Engineer: The target is the probable Fe(2+)-trafficking protein from Gammaproteobacteria, possibly one domain of it. The binder is an antibody Fv, with heavy chain HC and light chain LC.
Target sequence: MSKIFCKKYQTELDALNIAPVPGEKGQYIKDNYSAKAWSDWLDLQTMLINENQLDLSNKENRKWLNDQMEKYLNNSDYQKPSGYIPQ
Starting HC and LC sequences: VH: QVQLVESGPALVKPTQTLTLTCSFSGFSLSTDEYIVSWIRQPPGKALEWLALIRSDDKKHYSSSLKTRLTISKDTSKSQVVLTMTNMDPVDTATYYCARIDLGILLSLPGYDLWGRGTLVTVSS VL: QPVLTQPPSASGTPGQRVTISCSGSSSFMGLSRLSWYQQVPGTAPKLLIYGNILRLSGVPDRFSGSKSATSASLAISGLQSEDEADYYCAAFSYTSEDPYVFGGGTKLTVL

Modelled complex:
Amino acid sequence: MSKIFCKKYQTELDALNIAPVPGEKGQYIKDNYSAKAWSDWLDLQTMLINENQLDLSNKENRKWLNDQMEKYLNNSDYQKPSGYIPQ
Amino acid sequence: QVQLVESGPALVKPTQTLTLTCSFSGFSLSTDEYIVSWIRQPPGKALEWLALIRSDDKKHYSSSLKTRLTISKDTSKSQVVLTMTNMDPVDTATYYCARIDLGILLSLPGYDLWGRGTLVTVSS
Amino acid sequence: QPVLTQPPSASGTPGQRVTISCSGSSSFMGLSRLSWYQQVPGTAPKLLIYGNILRLSGVPDRFSGSKSATSASLAISGLQSEDEADYYCAAFSYTSEDPYVFGGGTKLTVL
Repeated sequence: MSKIFCKKYQTELDALNIAPVPGEKGQYIKDNYSAKAWSDWLDLQTMLINENQLDLSNKENRKWLNDQMEKYLNNSDYQKPSGYIPQ
Repeated sequence: QVQLVESGPALVKPTQTLTLTCSFSGFSLSTDEYIVSWIRQPPGKALEWLALIRSDDKKHYSSSLKTRLTISKDTSKSQVVLTMTNMDPVDTATYYCARIDLGILLSLPGYDLWGRGTLVTVSS
Repeated sequence: QPVLTQPPSASGTPGQRVTISCSGSSSFMGLSRLSWYQQVPGTAPKLLIYGNILRLSGVPDRFSGSKSATSASLAISGLQSEDEADYYCAAFSYTSEDPYVFGGGTKLTVL
């Protein structure tokens, strides 16, 4: 229901009602990014996990995914899986 | 040995306040990666989500029940407590404590660990 | 209150593929992440699928999930008698007043 100016898409979109990750990072995402930007990241994350066959028990794989998240949210150069269609 | 165990009264009278405790072991709410929730199931009926609490103490409640619910945690005791006021016979259910591990699930919420539940009967 | 609708029952014979549907409004489903739970009578639910399509570690690959704008499905291939249970879809919403909602459940009978 509430709206936010989304830093990723540079337009007003539906806000997140719950911080999507814990801590200060989660609050920063909630304050600066739309629910759509977060939903689109989760779709990309799932594709990255599957295409790279990532073992999520491995901390280095989780750190790599967090790095891709930061790049994605900042519109930097992140890995794009096969068949991925950016908004 | 990761587990959740619910405890509380088996029988409550109408109008009384229910207090349920979820005791957990094998993980800590002192880190930011876990969510603990209460979910209930009336006999023969569907699951109903009630409330959640995060490691950072942020809370969310079912909109239909929020005026009756309070969730809290005591990290030093490894406990999460649910209080539900003004109990009614329709609140008779099995009450579950459940966990989301955001570290493993990468912020894709799913309750990956459940207690066995505790039956609460509300009867005069 | 968002609503997730499931058929109340489903059935199949051993070896068959069975699908269980879960539907909701496009406004709710479009920004939600779906999970699937198995509940054997008398026991607590058990997570099978999260994030629409990801299997929890230890879940057999004959269980699979899919999602569209208004619906989600759980597919069980190579149906086994031990798959007889109640199945619930659930949605986590980042925008709804209720962040988590369960469907009404589907009773799967293995004939």
Which part of the target does it face?

Analyst: Residues are counted straight along each chain. The site joins a loop, L16 to G23, to helix residues including A35, W38, L42, Q45, T46 and I49, with L56, R62 and L65 at one edge. It is mostly greasy, with exposed loop backbone and a few polar or charged groups. In the starting model, HC covers much of the loop and the Q45 to L65 edge, while LC reaches the helix and N17. Every structure and every binding result here is computed; none has been measured.

Engineer: The first mutant is HC R54N with LC L31T/T95F. How does it fare?

Analyst: It is predicted to diminish binding, so the parent sequence stays the starting design. In HC CDR2, R54 hydrogen-bonds to the backbone of target A19 and V21; N54 has only a slight contact with P22. In LC CDR1, L31 rests on A35, and T31 loses that contact. F95, in LC CDR3, gains contact with M1 and A35. Asparagine's shorter, uncharged side chain may be a poor stand-in for arginine, but the three changes are not separated.

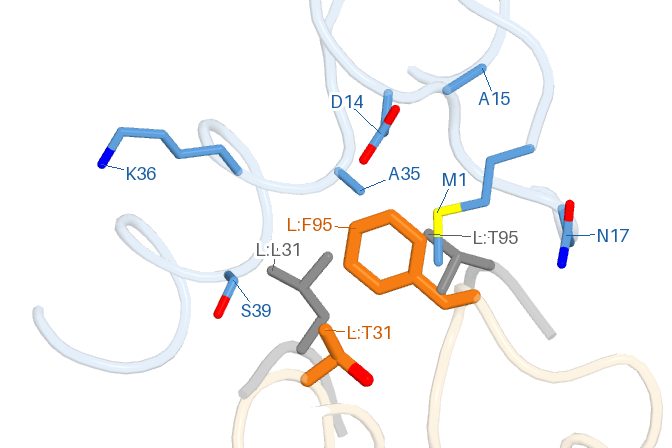
LC T95F and L31T in close-up, with old side chains gray, new ones orange and target residues M1, N17 and A35 in blue. Throughout, dashed lines are the polar contacts of just the one model drawn; the description keeps to bonds found in a majority of the models.

Engineer: Next comes LC R33Q/S96T. What happens there?

Analyst: This mutant is predicted to boost binding, and both changes enter the parent sequence. In CDR1, R33 pairs its charge with target D43, hydrogen-bonds to S39 and lies along L42. Q33 keeps only the L42 contact. In CDR3, residue 96 holds its backbone hydrogen bond to N17 as either serine or threonine. Contacts are lost overall, so they don't explain the gain; one possibility is that neutral glutamine costs less to bury than charged arginine.

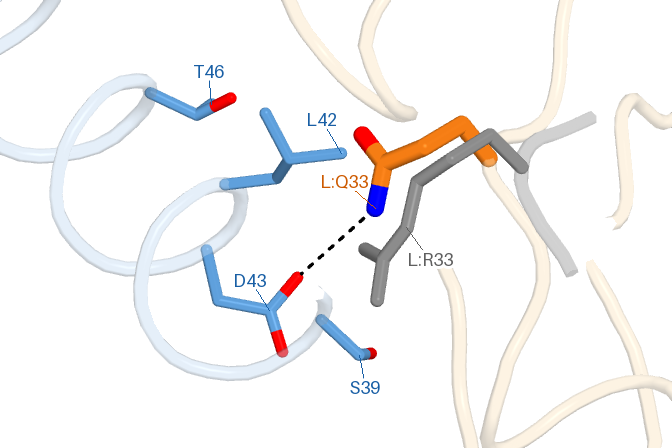
LC R33Q in close-up beside target residues S39, L42 and D43.

Engineer: On that parent sequence, what do HC G103A/S107L do?

Analyst: Binding is predicted to hold about level, and the parent sequence is unchanged. Both positions are in HC CDR3. G103 makes a backbone hydrogen bond to target R62, which fades to a light touch with A103. S107 hydrogen-bonds to the backbone of P20, whereas L107 leans on V21. A polar contact traded for a greasy one may roughly balance out.

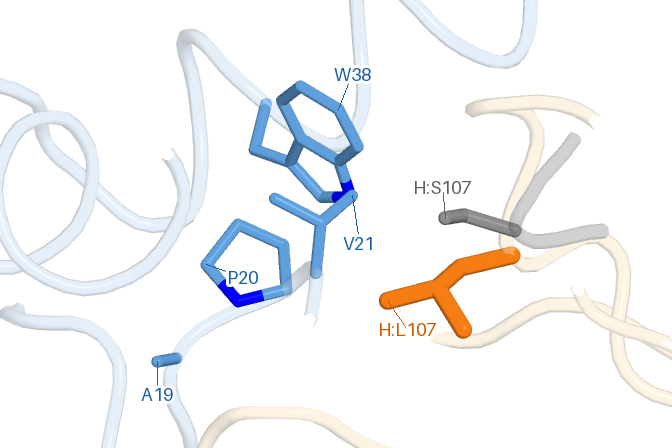
HC S107L in close-up beside target residues P20, V21 and W38.

Engineer: And HC S55A/L108I with LC G51R?

Analyst: No real shift in binding is predicted, so the parent sequence stands. In LC CDR2, G51 has little contact, while R51 hydrogen-bonds to Q45, T46 and the backbone of L42. In HC CDR3, L108 sits against L42, and I108 loses that contact. S55, in HC CDR2, contributes little before or after. The new arginine contacts may be offset by the losses elsewhere.

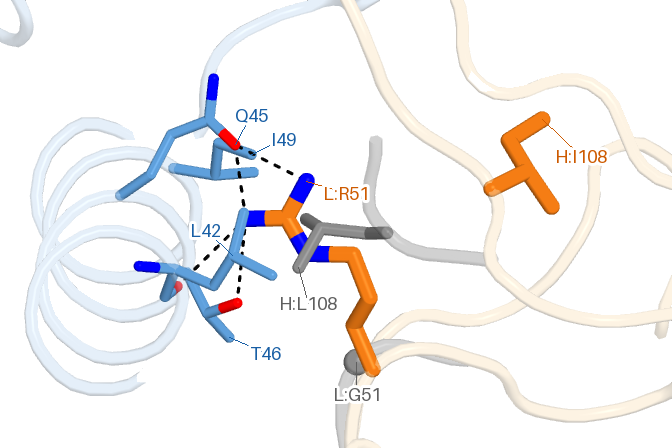
LC G51R and HC L108I in close-up beside target residues L42, Q45 and T46.

Engineer: What about HC L102F with LC L31V?

Analyst: The pair is predicted to diminish binding and is not kept. In HC CDR3, both L102 and F102 rest on target P22. In LC CDR1, L31 lightly meets A35, K36 and S39, while the smaller V31 reaches only S39. That is a minor loss, and the contacts don't account for the result with any certainty.

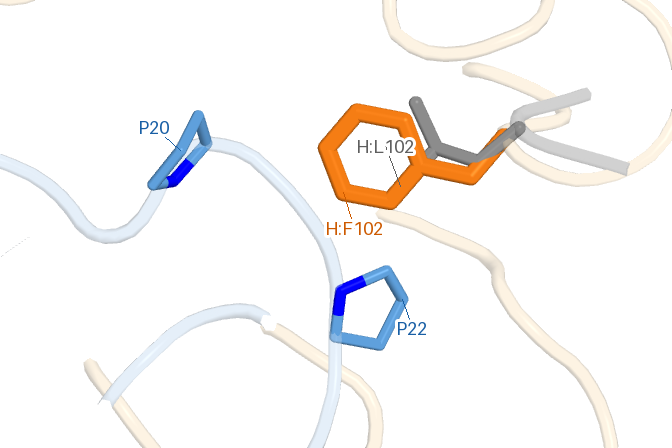
HC L102F in close-up beside target residues P20 and P22.

Engineer: Then HC L102M/G103L with LC L54M?

Analyst: Predicted binding is much the same, and the parent sequence stays. M102 gives up the P22 contact of L102. L103 replaces the backbone hydrogen bond of G103 with side-chain contact on target R62. In LC CDR2, L54 and M54 both lie against T46 and I49, perhaps because both are flexible, greasy side chains of similar size.

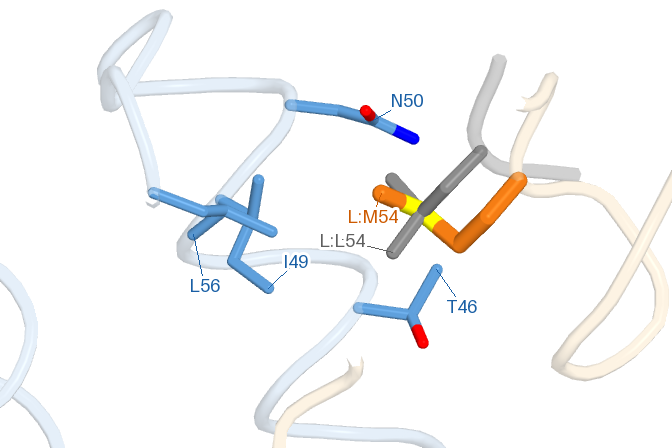
LC L54M in close-up beside target residues T46 and I49.

Engineer: How does HC L102Y/L106I with LC L54Y compare?

Analyst: It is predicted to diminish binding by a large margin, so nothing is carried forward. Yet Y102 gains hydrogen bonds to the backbone of A19, P20 and V21, and Y54 gains one to the backbone of T46. Against that, L106 in HC CDR3 loses its backbone hydrogen bond to Q45 and its contact with L65 on becoming isoleucine, and LC I53 comes away from T46. The contacts gained don't fit so large a fall, and its cause stays open.

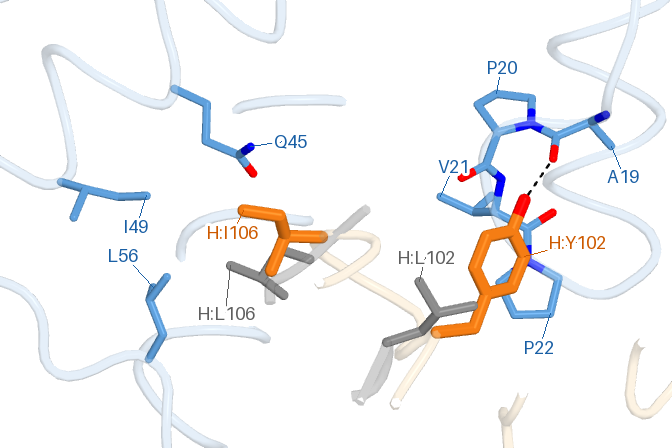
HC L106I and L102Y in close-up beside target residues P20, P22 and Q45.

Engineer: Now LC Y50K/G51P, at the framework edge and the start of CDR2?

Analyst: Binding is predicted to diminish sharply, and the parent sequence is kept. Y50 lightly touches target L56, and K50 touches nothing steadily. P51 gains a backbone hydrogen bond to T46. Away from the changes, HC D56 loses its hydrogen bond to the backbone of G23, and HC L108 leaves L42. Proline is far more rigid than glycine, which may disturb the loop, though the effect of Y50K can't be separated.

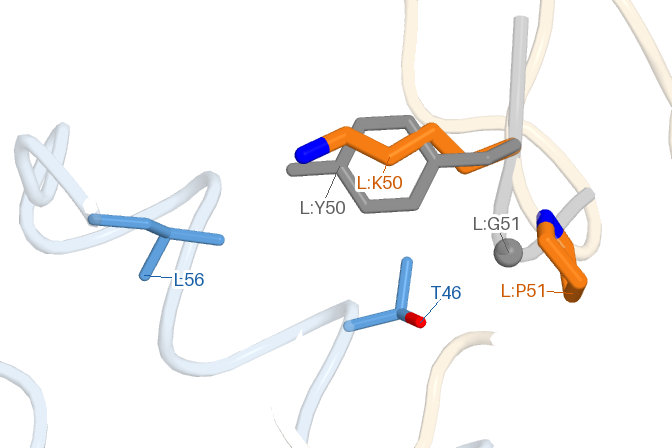
LC G51P and Y50K in close-up beside target residues T46 and L56.

Engineer: HC L106T/D112E is next. What is the outcome?

Analyst: This one is predicted to boost binding, and both changes join the parent sequence. L106 makes a backbone hydrogen bond to target Q45 and lies against Q45, R62 and L65. T106 keeps that bond, adds a side-chain hydrogen bond to Q45, and touches L56, R62 and L65. D112, also in CDR3, has no steady contact as either residue. Threonine's hydroxyl may suit the polar end of Q45.

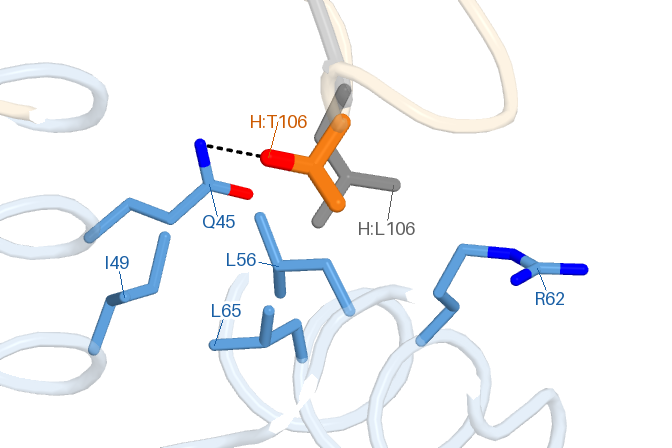
HC L106T in close-up beside target residues Q45, L56, R62 and L65.

Engineer: From that new parent sequence, how does HC L108M with LC T96P do?

Analyst: It is predicted to diminish binding, so the parent sequence stays. M108 still rests on target L42, as L108 does. T96 makes a backbone hydrogen bond to N17, which P96 all but loses. Proline lacks the backbone N–H that other residues carry, which may contribute.

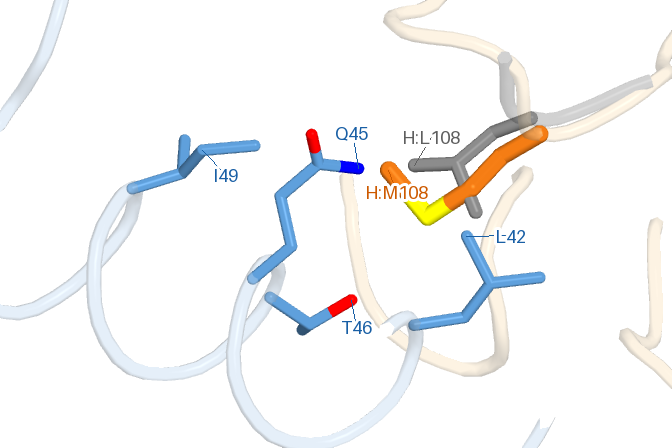
HC L108M in close-up beside target residues L42, Q45 and T46.

Engineer: And HC Y34F/S107D with LC Y94R?

Analyst: A large drop in binding is predicted, and none of the three is kept. In LC CDR3, Y94 lies among L16, I18, P20, W38 and L42, with a backbone-to-backbone hydrogen bond to N17. R94 keeps that bond and gains one to the backbone of P20, but loses W38 and L42. D107 gains a hydrogen bond to W38, while HC Y34 has no steady contact before or after. A charged arginine probably suits this greasy pocket less well than an aromatic ring, though S107D may share the blame.

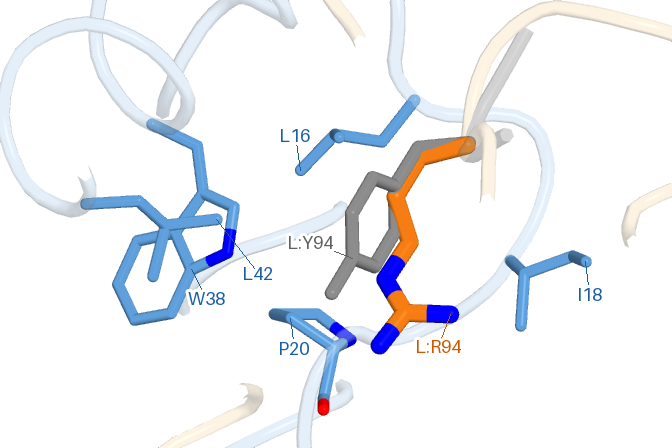
LC Y94R in close-up beside target residues I18, P20, W38 and L42.

Engineer: What of HC D56S/S107V?

Analyst: Predicted binding barely moves, and the parent sequence is retained. In CDR2, D56 touches P22 and hydrogen-bonds to the backbone of target G23; S56 does neither. HC D32 in CDR1 picks up both contacts, which may cushion the loss. V107 rests on V21 and W38, where S107 makes only slight contact.

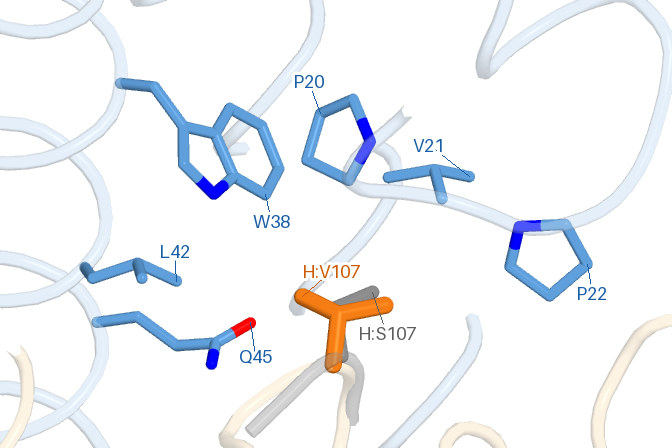
HC S107V in close-up beside target residues V21 and W38.

Engineer: HC R54T/T106L, then?

Analyst: Binding is predicted to stay about even, so the parent sequence stands. R54 hydrogen-bonds to the backbone of target A19 and rests on P22; T54 has no steady contact. T106 gives up both hydrogen bonds to Q45 on becoming leucine, along with its contacts at L56, R62 and L65. The contacts would suggest a loss, so they don't explain this result.

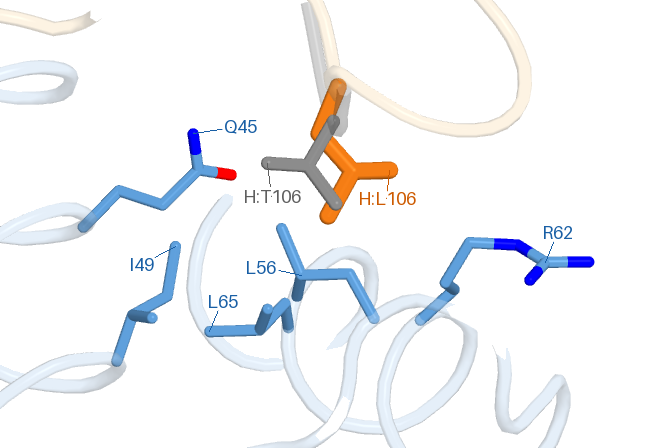
HC T106L in close-up beside target residues Q45, L56, R62 and L65.

Engineer: How about HC G103K/L108F?

Analyst: The mutant is predicted to diminish binding and is set aside. F108 still lies against target L42. G103 and K103 each make only slight contact with R62, but lysine brings a positive charge near another, and that repulsion may hurt.

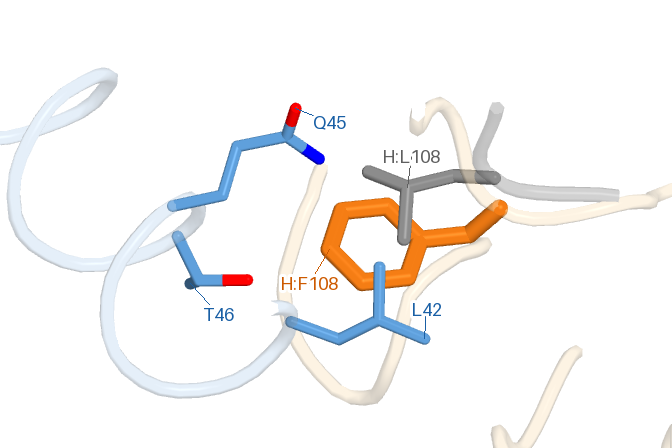
HC L108F in close-up beside target residues L42, Q45 and T46.

Engineer: And HC V36I/R54K with LC P99N?

Analyst: Binding is predicted to improve, and all three changes enter the parent sequence. K54 keeps the hydrogen bond to the backbone of target A19 and exchanges R54's contact with P22 for one with I18. In LC CDR3, P99 only grazes I18, while N99 hydrogen-bonds to N17. V36, in HC CDR1, has no steady contact as either residue. The polar N99 may help by meeting a polar partner, but the three changes come together.

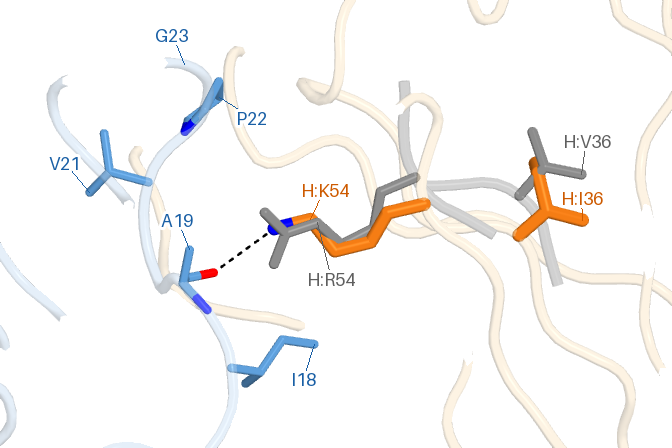
HC R54K and V36I in close-up beside target residues I18, A19 and P22.

Engineer: What does LC G30A/Y94K do to it?

Analyst: It is predicted to diminish binding severely, and the parent sequence is kept. G30, in CDR1, makes a backbone hydrogen bond to target S39, and Y94 lies among L16, I18, P20 and W38. The model places neither A30 nor K94 reliably, so their new contacts can't be read. Swapping an aromatic ring for a charge in a greasy pocket is a likely problem, though G30A is not ruled out.

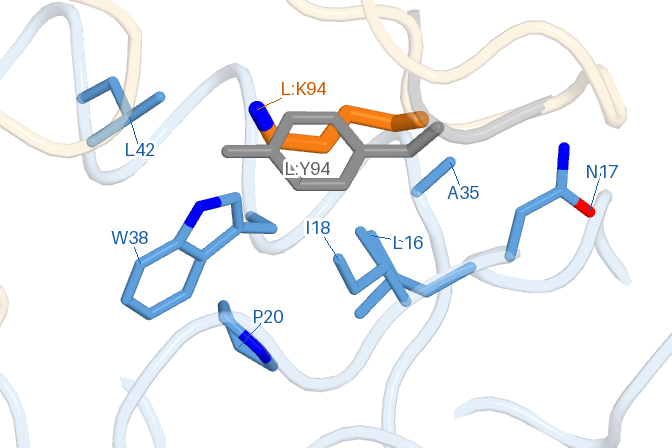
LC Y94K in close-up beside target residues L16, I18, P20 and W38.

Engineer: Which design is best overall?

Analyst: The parent sequence from that last comparison, carrying HC V36I/R54K/L106T/D112E and LC R33Q/S96T/P99N. It is predicted to bind far better than the starting design.
Best HC and LC sequences: VH: QVQLVESGPALVKPTQTLTLTCSFSGFSLSTDEYIISWIRQPPGKALEWLALIKSDDKKHYSSSLKTRLTISKDTSKSQVVLTMTNMDPVDTATYYCARIDLGILTSLPGYELWGRGTLVTVSS VL: QPVLTQPPSASGTPGQRVTISCSGSSSFMGLSQLSWYQQVPGTAPKLLIYGNILRLSGVPDRFSGSKSATSASLAISGLQSEDEADYYCAAFSYTTEDNYVFGGGTKLTVL

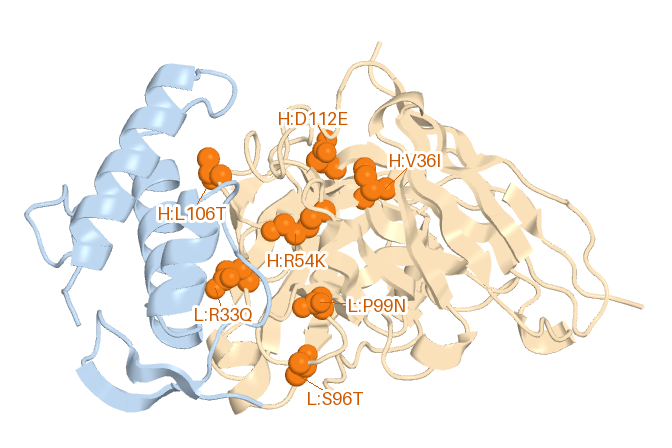
The whole final complex, target pale blue and binder pale orange, with side chains that differ from the start as orange spheres.

Engineer: What does this target want from a binder?

Analyst: The predictions favor an aromatic side chain at LC 94, set among L16, I18, P20 and W38; both mutants with a positive charge there fall far, though each carries other changes. At LC 96, serine or threonine keeps the backbone bond to N17, and proline is best avoided. Neutral glutamine at LC 33 looks better than arginine, although it was tried only alongside S96T.

At HC 54, lysine is favored for reaching A19 and I18. Asparagine appears in a weaker mutant and threonine in a level one, so the need for a positive charge is uncertain. HC T106 suits Q45 on paper, yet the mutant that returns it to leucine holds level. Greasy side chains fit at HC 102 and 108 and at LC 31 and 54, with leucine the safest choice; tyrosine at HC 102 and LC 54 appears only in a mutant that falls far. HC 107 tolerates serine, leucine or valine, while aspartate there is in doubt.

Finally, the predictions advise against lysine at HC 103, near R62, and proline at LC 51, though neither was tried alone.